# A nanobody against DNA polymerase III subunit chi

The target is DNA polymerase III subunit chi from Candidatus Paracaedibacteraceae.

Target sequence: MDVAFYHLTVTPLEKALPKLVEKIYLNGLRALIVCDSQERLETLNSVLWTFSPTSFIPHGFVGDPLRHPVWLSLSADNINKAEVVIVLNGAMIPDNGFDRCMDMFDGNNPDTVHNARDRYKSYRDRDFKLTYWKQNDKGAWGQG

Starting nanobody, numbered sequentially along the chain: EVQLVESGGGLVQAGGSLRLSCVASGITLSGNLNAWYRQPPGNERDWVATIYRGRTFYADSVKGRFTVSRDNAKNTLYLQMNSLEPEDTATYYCWDAKNSIWGQGTLVTVSS

Computed backbone of the complex, before any changes:
């Protein structure tokens, strides 16, 4: 499993995540978004509907998971057969069933940063291929 | 000990009814997204029904025949299955999304 860390510094998760999800969807891949709270799940569900006037990302968190190429959940259970799991603020560590993990975390919270470093070490000890991205001052991703 | 335990499965004739129960221990179901899935013999698990904040959702194949409900005082999820068809034959599982926990399953066999 390839793991990429996304260290947010200047943009909120709600603005950064939809662009990454759109890229996954347009490449013909399925995504599971593991949310850190029910409030975040419902906010992101709404944001993905309104993200862009020219973009449409089919998604859901109720109903048939197999009919949703993008699924939002509090669980890392791969019920929508996703190739990519996106874990928000370390909500739940995926054990299996994914080709890629995108570990997104709020870099403005010291506890969240600390926990992300612990996850990085844990994944490295499991011989996963790791990449680390950090936002610059304009919100663009650079290798950190 | 955290677990979900399904019961109420068995052999039933086509057109018959069954009520499945899923009792939770060590977690509280109230307010959670809970679902029923089924795994037909030799196939993958299929979504059946979901309950979330008093709203219910159903697969097209069971809509109008199945009813999901939850008794928060008994910490129990239910699936009422009416007008059963042979293609409803499966092992039925309950699921709690928040805690990422599945039950052990209960077998339902519908004879023609």
């Amino acid at each position: 499993m390839d793991v990429a860390f996304y260290h947010l510094t200047v943009t909120p998760l709600e603005k950064a995540l939809p662009k990454l999800v759109e890229k996954i969807y347009l490449n013909g891949l399925r995504a599971l978004i593991v949310c850190d709270s029910q409030e975040r799940l419902e906010t992101l569900n709404s944001v993905l509907w309104t993200f862009s006037p020219t973009s449409f990302i089919p998604h859901g968190f109720v109903g048939d998971p197999l009919r949703h190429p993008v699924w939002l959940s509090l669980s890392a259970d791969n019920i929508n057969k996703a190739e990519v799991v996106i874990v928000l603020n370390g909500a739940m560590i995926p054990d299996n069933g994914f080709d890629r993990c995108m570990d997104m975390f709020d870099g403005n919270n010291p506890d969240t940063v600390h926990n992300a470093r612990d996850r990085y070490k844990s994944y490295r000890d499991r011989d996963f291929k790791l990449t680390y991205w950090k936002q610059n001052d304009k919100g663009a991703w650079g290798q950190g | 000990e955290v677990q979900l335990v399904e019961s109420g499965g068995g052999l039933v004739q086509a057109g018959g009814s069954l009520r499945l129960s899923c009792v939770a221990s060590g977690i509280t179901l109230s307010g959670n997204l809970n679902a029923w899935y089924r795994q037909p013999p030799g196939n993958e698990r299929d979504w059946v029904a979901t309950i979330y904040r008093g709203r219910t959702f159903y697969a097209d194949s069971v809509k109008g025949r199945f009813t999901v409900s939850r008794d928060n005082a008994k910490n129990t999820l239910y699936l009422q299955m009416n007008s059963l068809e042979p293609e409803d034959t499966a092992t039925y599982y309950c699921w709690d999304a928040k805690n990422s926990i599945w039950g052990q399953g209960t077998l339902v066999t519908v004879s023609s």

All structures and binding effects here are predictions from computer-generated interfaces, not measurements.

## CDR3 and the target loop around Ser75

The binder's Lys98 packs against the target's Leu74. What does Lys98Phe do to the template, the best design so far and at present the starting nanobody?

The modelled interaction gets weaker, and no reliable binding pose emerges. A ring might seem a natural partner for leucine, but lysine's flexible chain may fit better, offering carbon for packing while its charged tip stays in water.

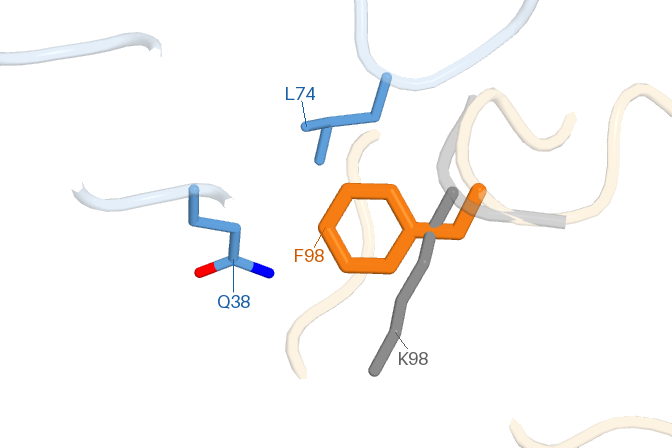
Lys98Phe beside the target's Gln38 and Leu74, with the old side chain in gray, the new one in orange and target residues in blue. Dashes in these pictures mark polar contacts in a single prediction; the text follows the consensus of the predictions, so the two can differ.

The binder's Ser100 hydrogen-bonds to the target's Ser75 and Asp77 and rests against Ser75 and Met92. How does Ser100Gln fare?

The result is a large predicted loss, with no dependable placement on the target. Glutamine can form hydrogen bonds too, but its amide lies farther from the backbone and probably overshoots partners that serine reaches at close range.

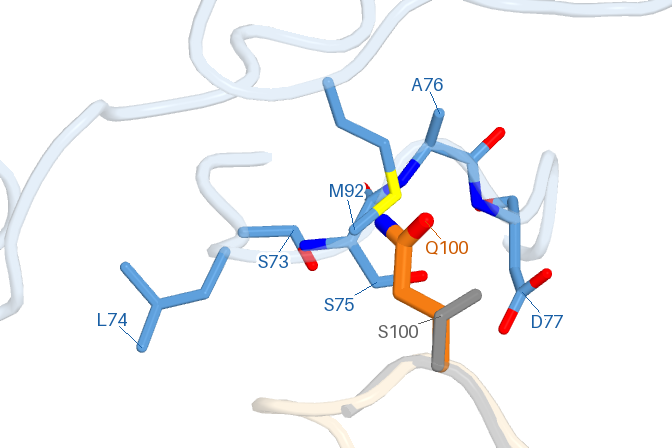
Ser100Gln, overlaid on the template's pose, near the target's Ser75, Asp77 and Met92.

## CDR2 and the surface from Gln38 to Val62

In the binder's CDR2, Arg53 forms a salt bridge with Glu42 of the target. What follows from Arg53Lys?

It is predicted to be tolerated, with no clear change, so the template keeps arginine. Lysine makes the same salt bridge, which suggests that either positive group can serve.

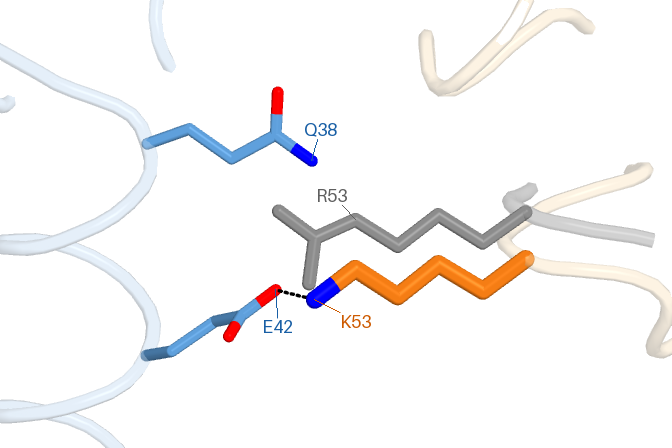
Arg53Lys with the target's Gln38 and Glu42.

The next candidate combines Leu33Phe, Phe57Ser and Ala97Ile. In the template, Leu33 lies against the target's Phe61, Phe57 covers Val62, and Ala97 only grazes Leu74 and Ser75. What is their joint effect?

The modelled interaction gets much weaker, and its geometry becomes uncertain. Serine gives up a ring's worth of packing, while the two larger residues could crowd their neighbours. The loss cannot be assigned to any one mutation.

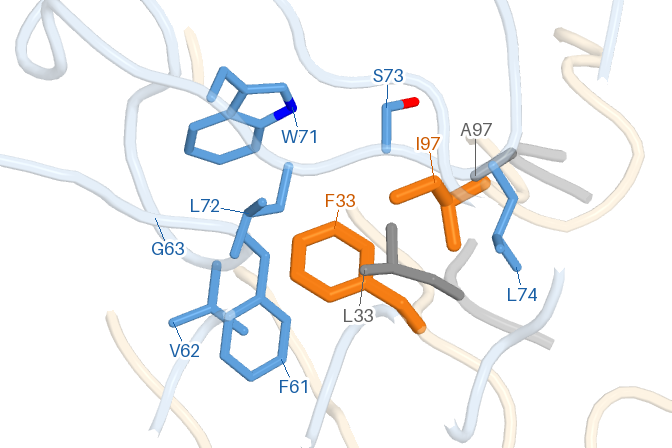
Leu33Phe and Ala97Ile near the target's Phe61, Val62, Ser73 and Leu74.

The binder's Tyr52 hydrogen-bonds to the target's Gln38 and Glu42 and packs against Gln38, Phe61 and Val62. What happens when Tyr52Phe removes just its hydroxyl?

This is expected to hurt badly, and the model finds no convincing pose. Phenylalanine cannot make the hydroxyl's hydrogen bonds, so a plausible reading is that this particular template relies on them to seat CDR2.

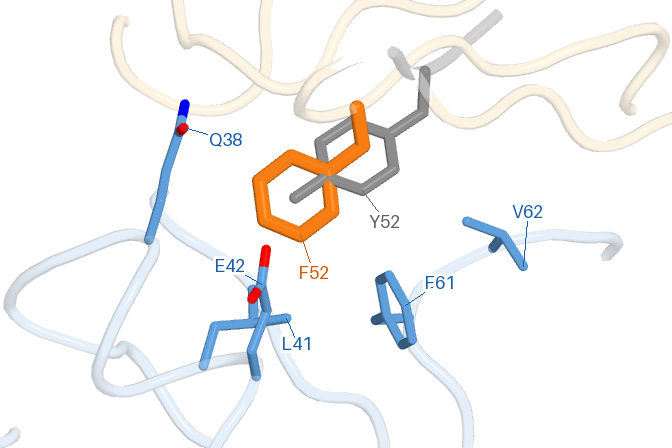
Tyr52Phe among the target's Gln38, Glu42, Phe61 and Val62.

## The patch around Asp77, with neighbouring contacts

Leu33Met changes the binder's contact with the target's Phe61, and Ser100Lys replaces the hydroxyl bonded to Ser75 and Asp77. How does the pair perform?

Together they are predicted to be very damaging, leaving no trustworthy pose. Lysine could in principle pair with Asp77, but it may be too long for the space serine occupies. Methionine's share is unknown.

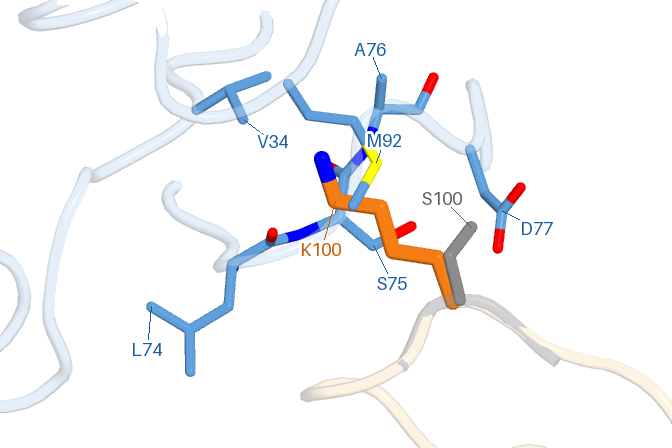
Ser100Lys, overlaid on the template's pose, near the target's Ser75, Asp77 and Met92.

Another candidate pairs Leu33Met, again opposite the target's Phe61, with Ser100Ala at the Ser75 and Asp77 contact. What does a smaller residue at 100 bring?

A large predicted loss follows, again without a settled pose. Alanine should fit but cannot form serine's hydrogen bonds, hinting that small size alone is not enough. Since Leu33Met is present in both candidates, it could also account for both results.

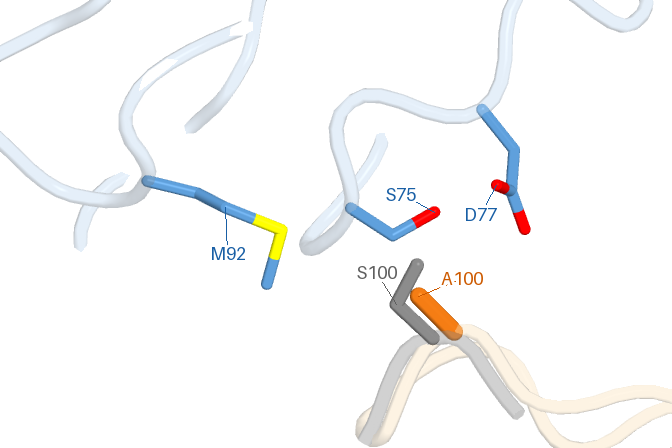
Ser100Ala facing the target's Ser75, Asp77 and Met92.

Ala97Leu enlarges a binder residue that just brushes the target's Leu74 and Ser75, while Ser100Thr adds a methyl beside the hydroxyl that binds Ser75 and Asp77. What is the outcome?

The modelled interaction is far weaker, and the binder cannot be placed with confidence. Threonine's branch might turn the hydroxyl away, or leucine might suit its partly polar surroundings poorly. This candidate cannot separate the two.

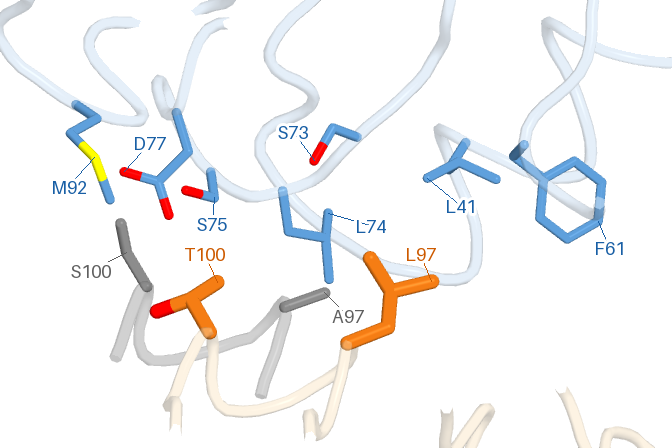
Ser100Thr and Ala97Leu along the target's Ser73, Leu74, Ser75 and Asp77.

The binder's Trp95 donates a hydrogen bond to the target's Asp77 and packs against Ile79. Where does Trp95Val lead?

It is expected to hurt severely, and no well-defined complex is found. Valine has neither the indole NH nor the broad ring, so it probably loses a polar anchor and hydrophobic cover at once.

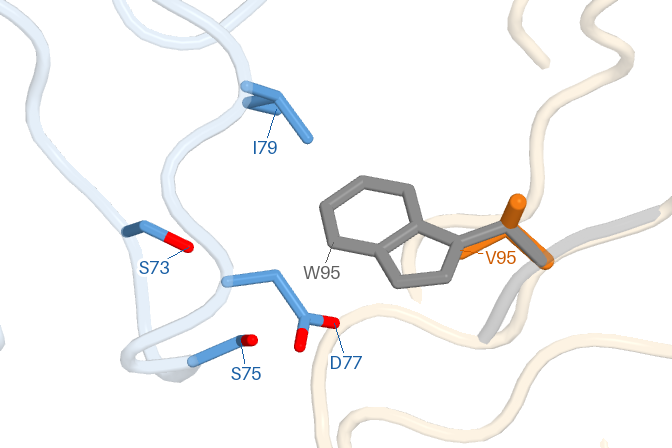
Trp95Val, overlaid on the template's pose, near the target's Ser75, Asp77 and Ile79.

## Across the CDRs, from Gln38 to Leu74

Tyr52Lys replaces the binder's ring at the target's Gln38, Glu42, Phe61 and Val62, and Lys98Trp puts a ring where lysine meets Leu74. How does this exchange turn out?

The predicted loss is large, with no credible pose. Lysine at 52 might reach Glu42 but lacks a flat face for Phe61, and tryptophan may share phenylalanine's difficulty at 98. Either could be responsible.

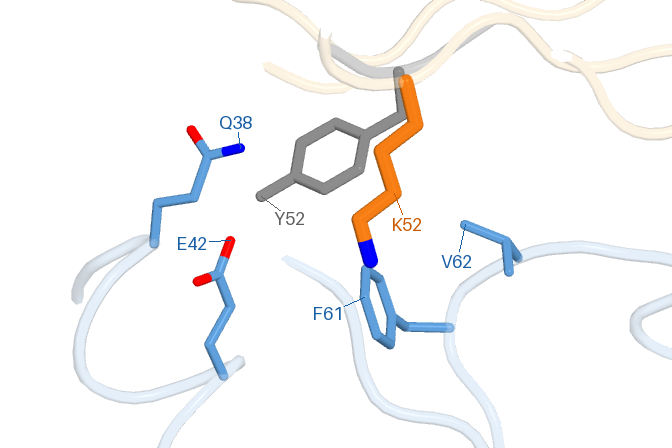
Tyr52Lys, overlaid on the template's pose, with the target's Gln38, Glu42, Phe61 and Val62.

Consider Ser30Lys, Asn34Leu and Phe57Tyr together. The binder's Ser30 and Asn34, in CDR1, make no lasting contact with the target, while Phe57 sits on its Val62. What do the three do?

The modelled interaction gets stronger, and this candidate becomes the template, carrying all three mutations forward. Tyr57 still packs against Val62, and Lys30 and Leu34 have no steady target partner, so the contacts do not explain the gain. An effect on the binder's own shape is possible, but no single mutation can be credited.

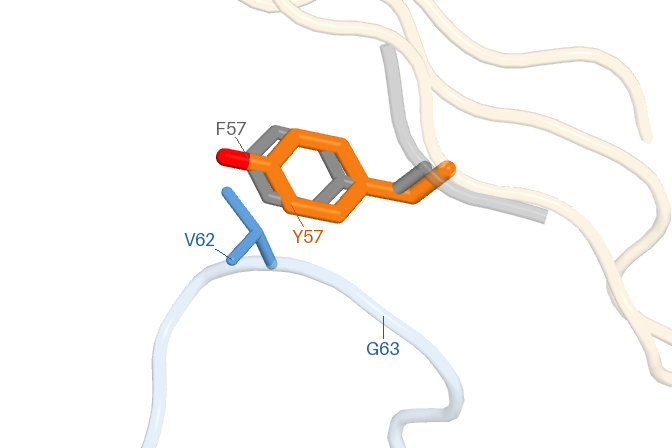
Phe57Tyr beside the target's Val62 and Gly63.

In this template, Tyr52 hydrogen-bonds to the target's Gln38 and Glu42 and packs against Gln38 and Phe61. What comes of Tyr52Met together with Lys98Trp, at the Leu74 contact?

The combination is predicted to be highly damaging, and the pose is unresolved. Methionine is hydrophobic, but its flexible chain may be a poor stand-in for a rigid ring. Trp98 again confounds the reading.

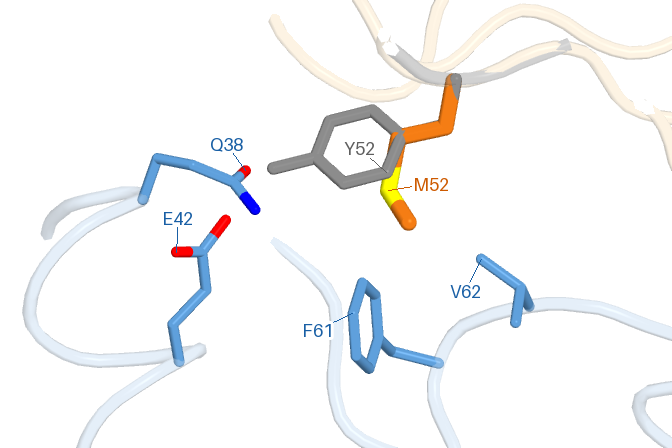
Tyr52Met, overlaid on the template's pose, with the target's Gln38, Glu42, Phe61 and Val62.

What about Tyr52Lys alone, changing the binder's contact with the target's Gln38, Glu42 and Phe61 while leaving Lys98 in place?

The modelled interaction again gets much weaker, with no reliable pose. This time the loss belongs to position 52. Any attraction to Glu42 apparently fails to make up for removing the aromatic side chain.

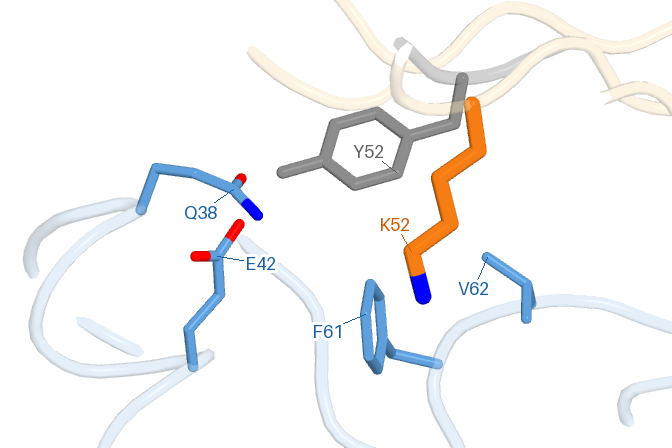
Tyr52Lys as a single mutation, overlaid on the template's pose, near the target's Gln38, Glu42 and Phe61.

## The target's Ser73 strand and Gln38 helix

The binder's Ala97 makes only glancing contact with the target's Leu74 and Ser75. What does Ala97Glu do?

It brings a predicted gain, and Glu97 joins the template. The glutamate hydrogen-bonds to the target's Ser73 and to the backbone of Leu74, and packs against both residues. The binder's Trp95 also gains packing against Ser75. Glutamate seems to have the reach and the acceptor oxygens to use polar groups that alanine leaves unengaged.

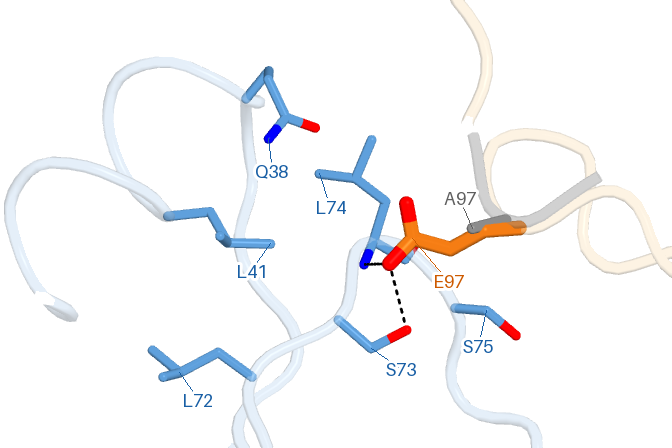
Ala97Glu beside the target's Leu72, Ser73, Leu74 and Ser75.

With Glu97 present, Tyr52 still meets the target's Gln38, Glu42, Phe61 and Val62, and Ser100 bonds to Ser75 and Asp77 and touches Met92. How do Tyr52Lys and Ser100Arg fare here?

The pair is expected to hurt greatly, and no convincing complex forms in the model. Each puts a positive charge near a target acid, but probably with the wrong shape. Lys52 was already a predicted loss alone, so little can be concluded about Arg100.

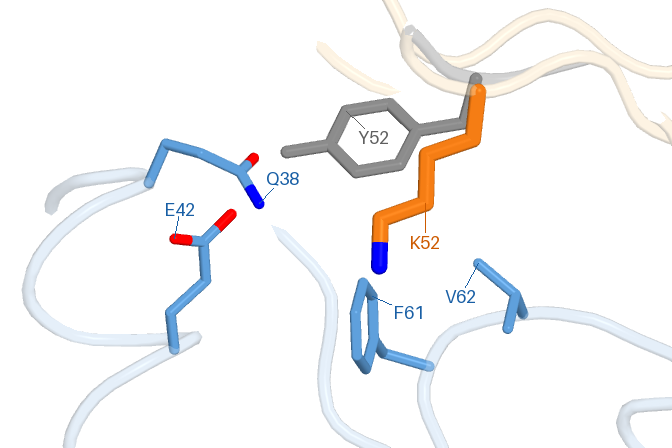
Tyr52Lys, overlaid on the Glu97 template's pose, with the target's Gln38, Glu42, Phe61 and Val62.

Tyr52Phe removes the hydroxyl that bonds to the target's Gln38 and Glu42, and Arg53Asp reverses the charge that pairs with Glu42. What happens when they come together?

The pair is predicted to be advantageous, and both mutations enter the template. Phe52 packs against the target's Gln38 and Phe61, while Asp53 has no persistent partner. Both links to Glu42 are gone, so the contacts do not account for the gain.

Tyr52Phe alone was a large predicted loss in the starting nanobody. The difference could come from Asp53 or from the mutations adopted since, perhaps because Glu97 steadies the complex enough to make the hydroxyl dispensable. A mutation's effect can depend on its background.

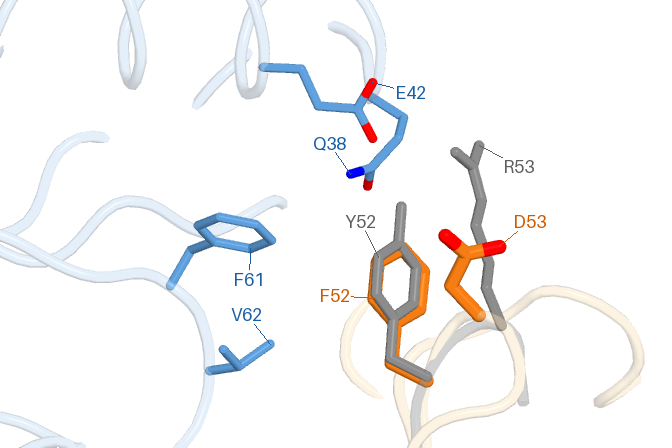
Tyr52Phe and Arg53Asp facing the target's Gln38, Glu42, Phe61 and Val62.

The binder's Glu97 packs against the target's Ser73 and Leu74 and hydrogen-bonds to Ser73 and the Leu74 backbone. What is the effect of Glu97Val?

The modelled interaction gets far weaker and loses its well-defined pose, so Glu97 stays. Valine is shorter and its side chain cannot accept hydrogen bonds. The site seems to favor polar reach over hydrophobic bulk, which also fits the earlier candidates with isoleucine or leucine here, although those carried other mutations.

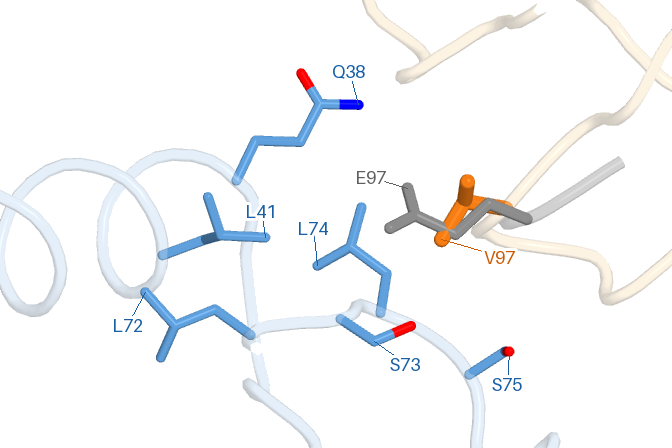
Glu97Val beside the target's Ser73, Leu74 and Ser75.

## What the target wants from a binder

The best design carries Ser30Lys, Asn34Leu, Tyr52Phe, Arg53Asp, Phe57Tyr and Ala97Glu. Its interface is modelled with confidence, and it shows a large predicted gain over the starting nanobody.

Its sequence: EVQLVESGGGLVQAGGSLRLSCVASGITLKGNLLAWYRQPPGNERDWVATIFDGRTYYADSVKGRFTVSRDNAKNTLYLQMNSLEPEDTATYYCWDEKNSIWGQGTLVTVSS

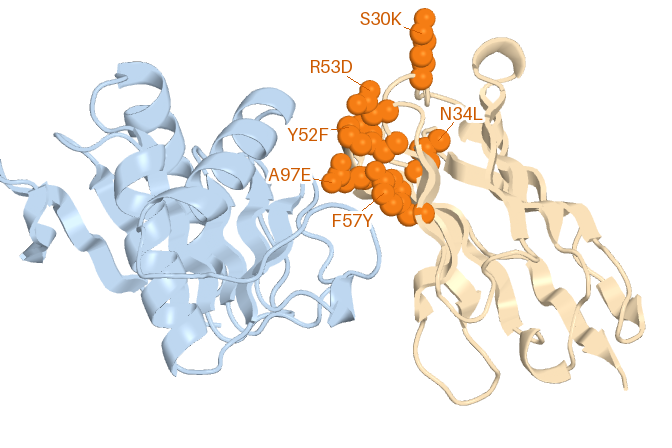
The whole final complex, with the target in pale blue, the binder in pale orange and side chains that differ from the start as orange spheres.

Along the target's Ser73 to Ile79, the predictions favor well-placed hydrogen bonds backed by packing. The binder's Glu97 engages Ser73 and the Leu74 backbone, a small hydroxyl at 100 serves Ser75 and Asp77, and Trp95 and Trp102 each bond to Asp77 and cover Ile79. Against Leu74, lysine at 98 is preferred to the rings tried.

At the target's Gln38, Phe61 and Val62, they favor aromatic side chains at binder positions 52 and 57, though 57 was never changed alone. Pairing with Glu42 is dispensable in the best design. The framework adds Trp47 against the target's Gly63, Asp64 and Pro65, plus salt bridges from Glu44 to Lys81 and from Asp60 to Arg67, none of which was varied.

The predictions argue against shrinking Trp95, lengthening Ser100, putting an aliphatic residue at 97 or a ring at 98, and trading the ring at 52 for a flexible chain, even when a nearby target acid makes a positive charge look attractive.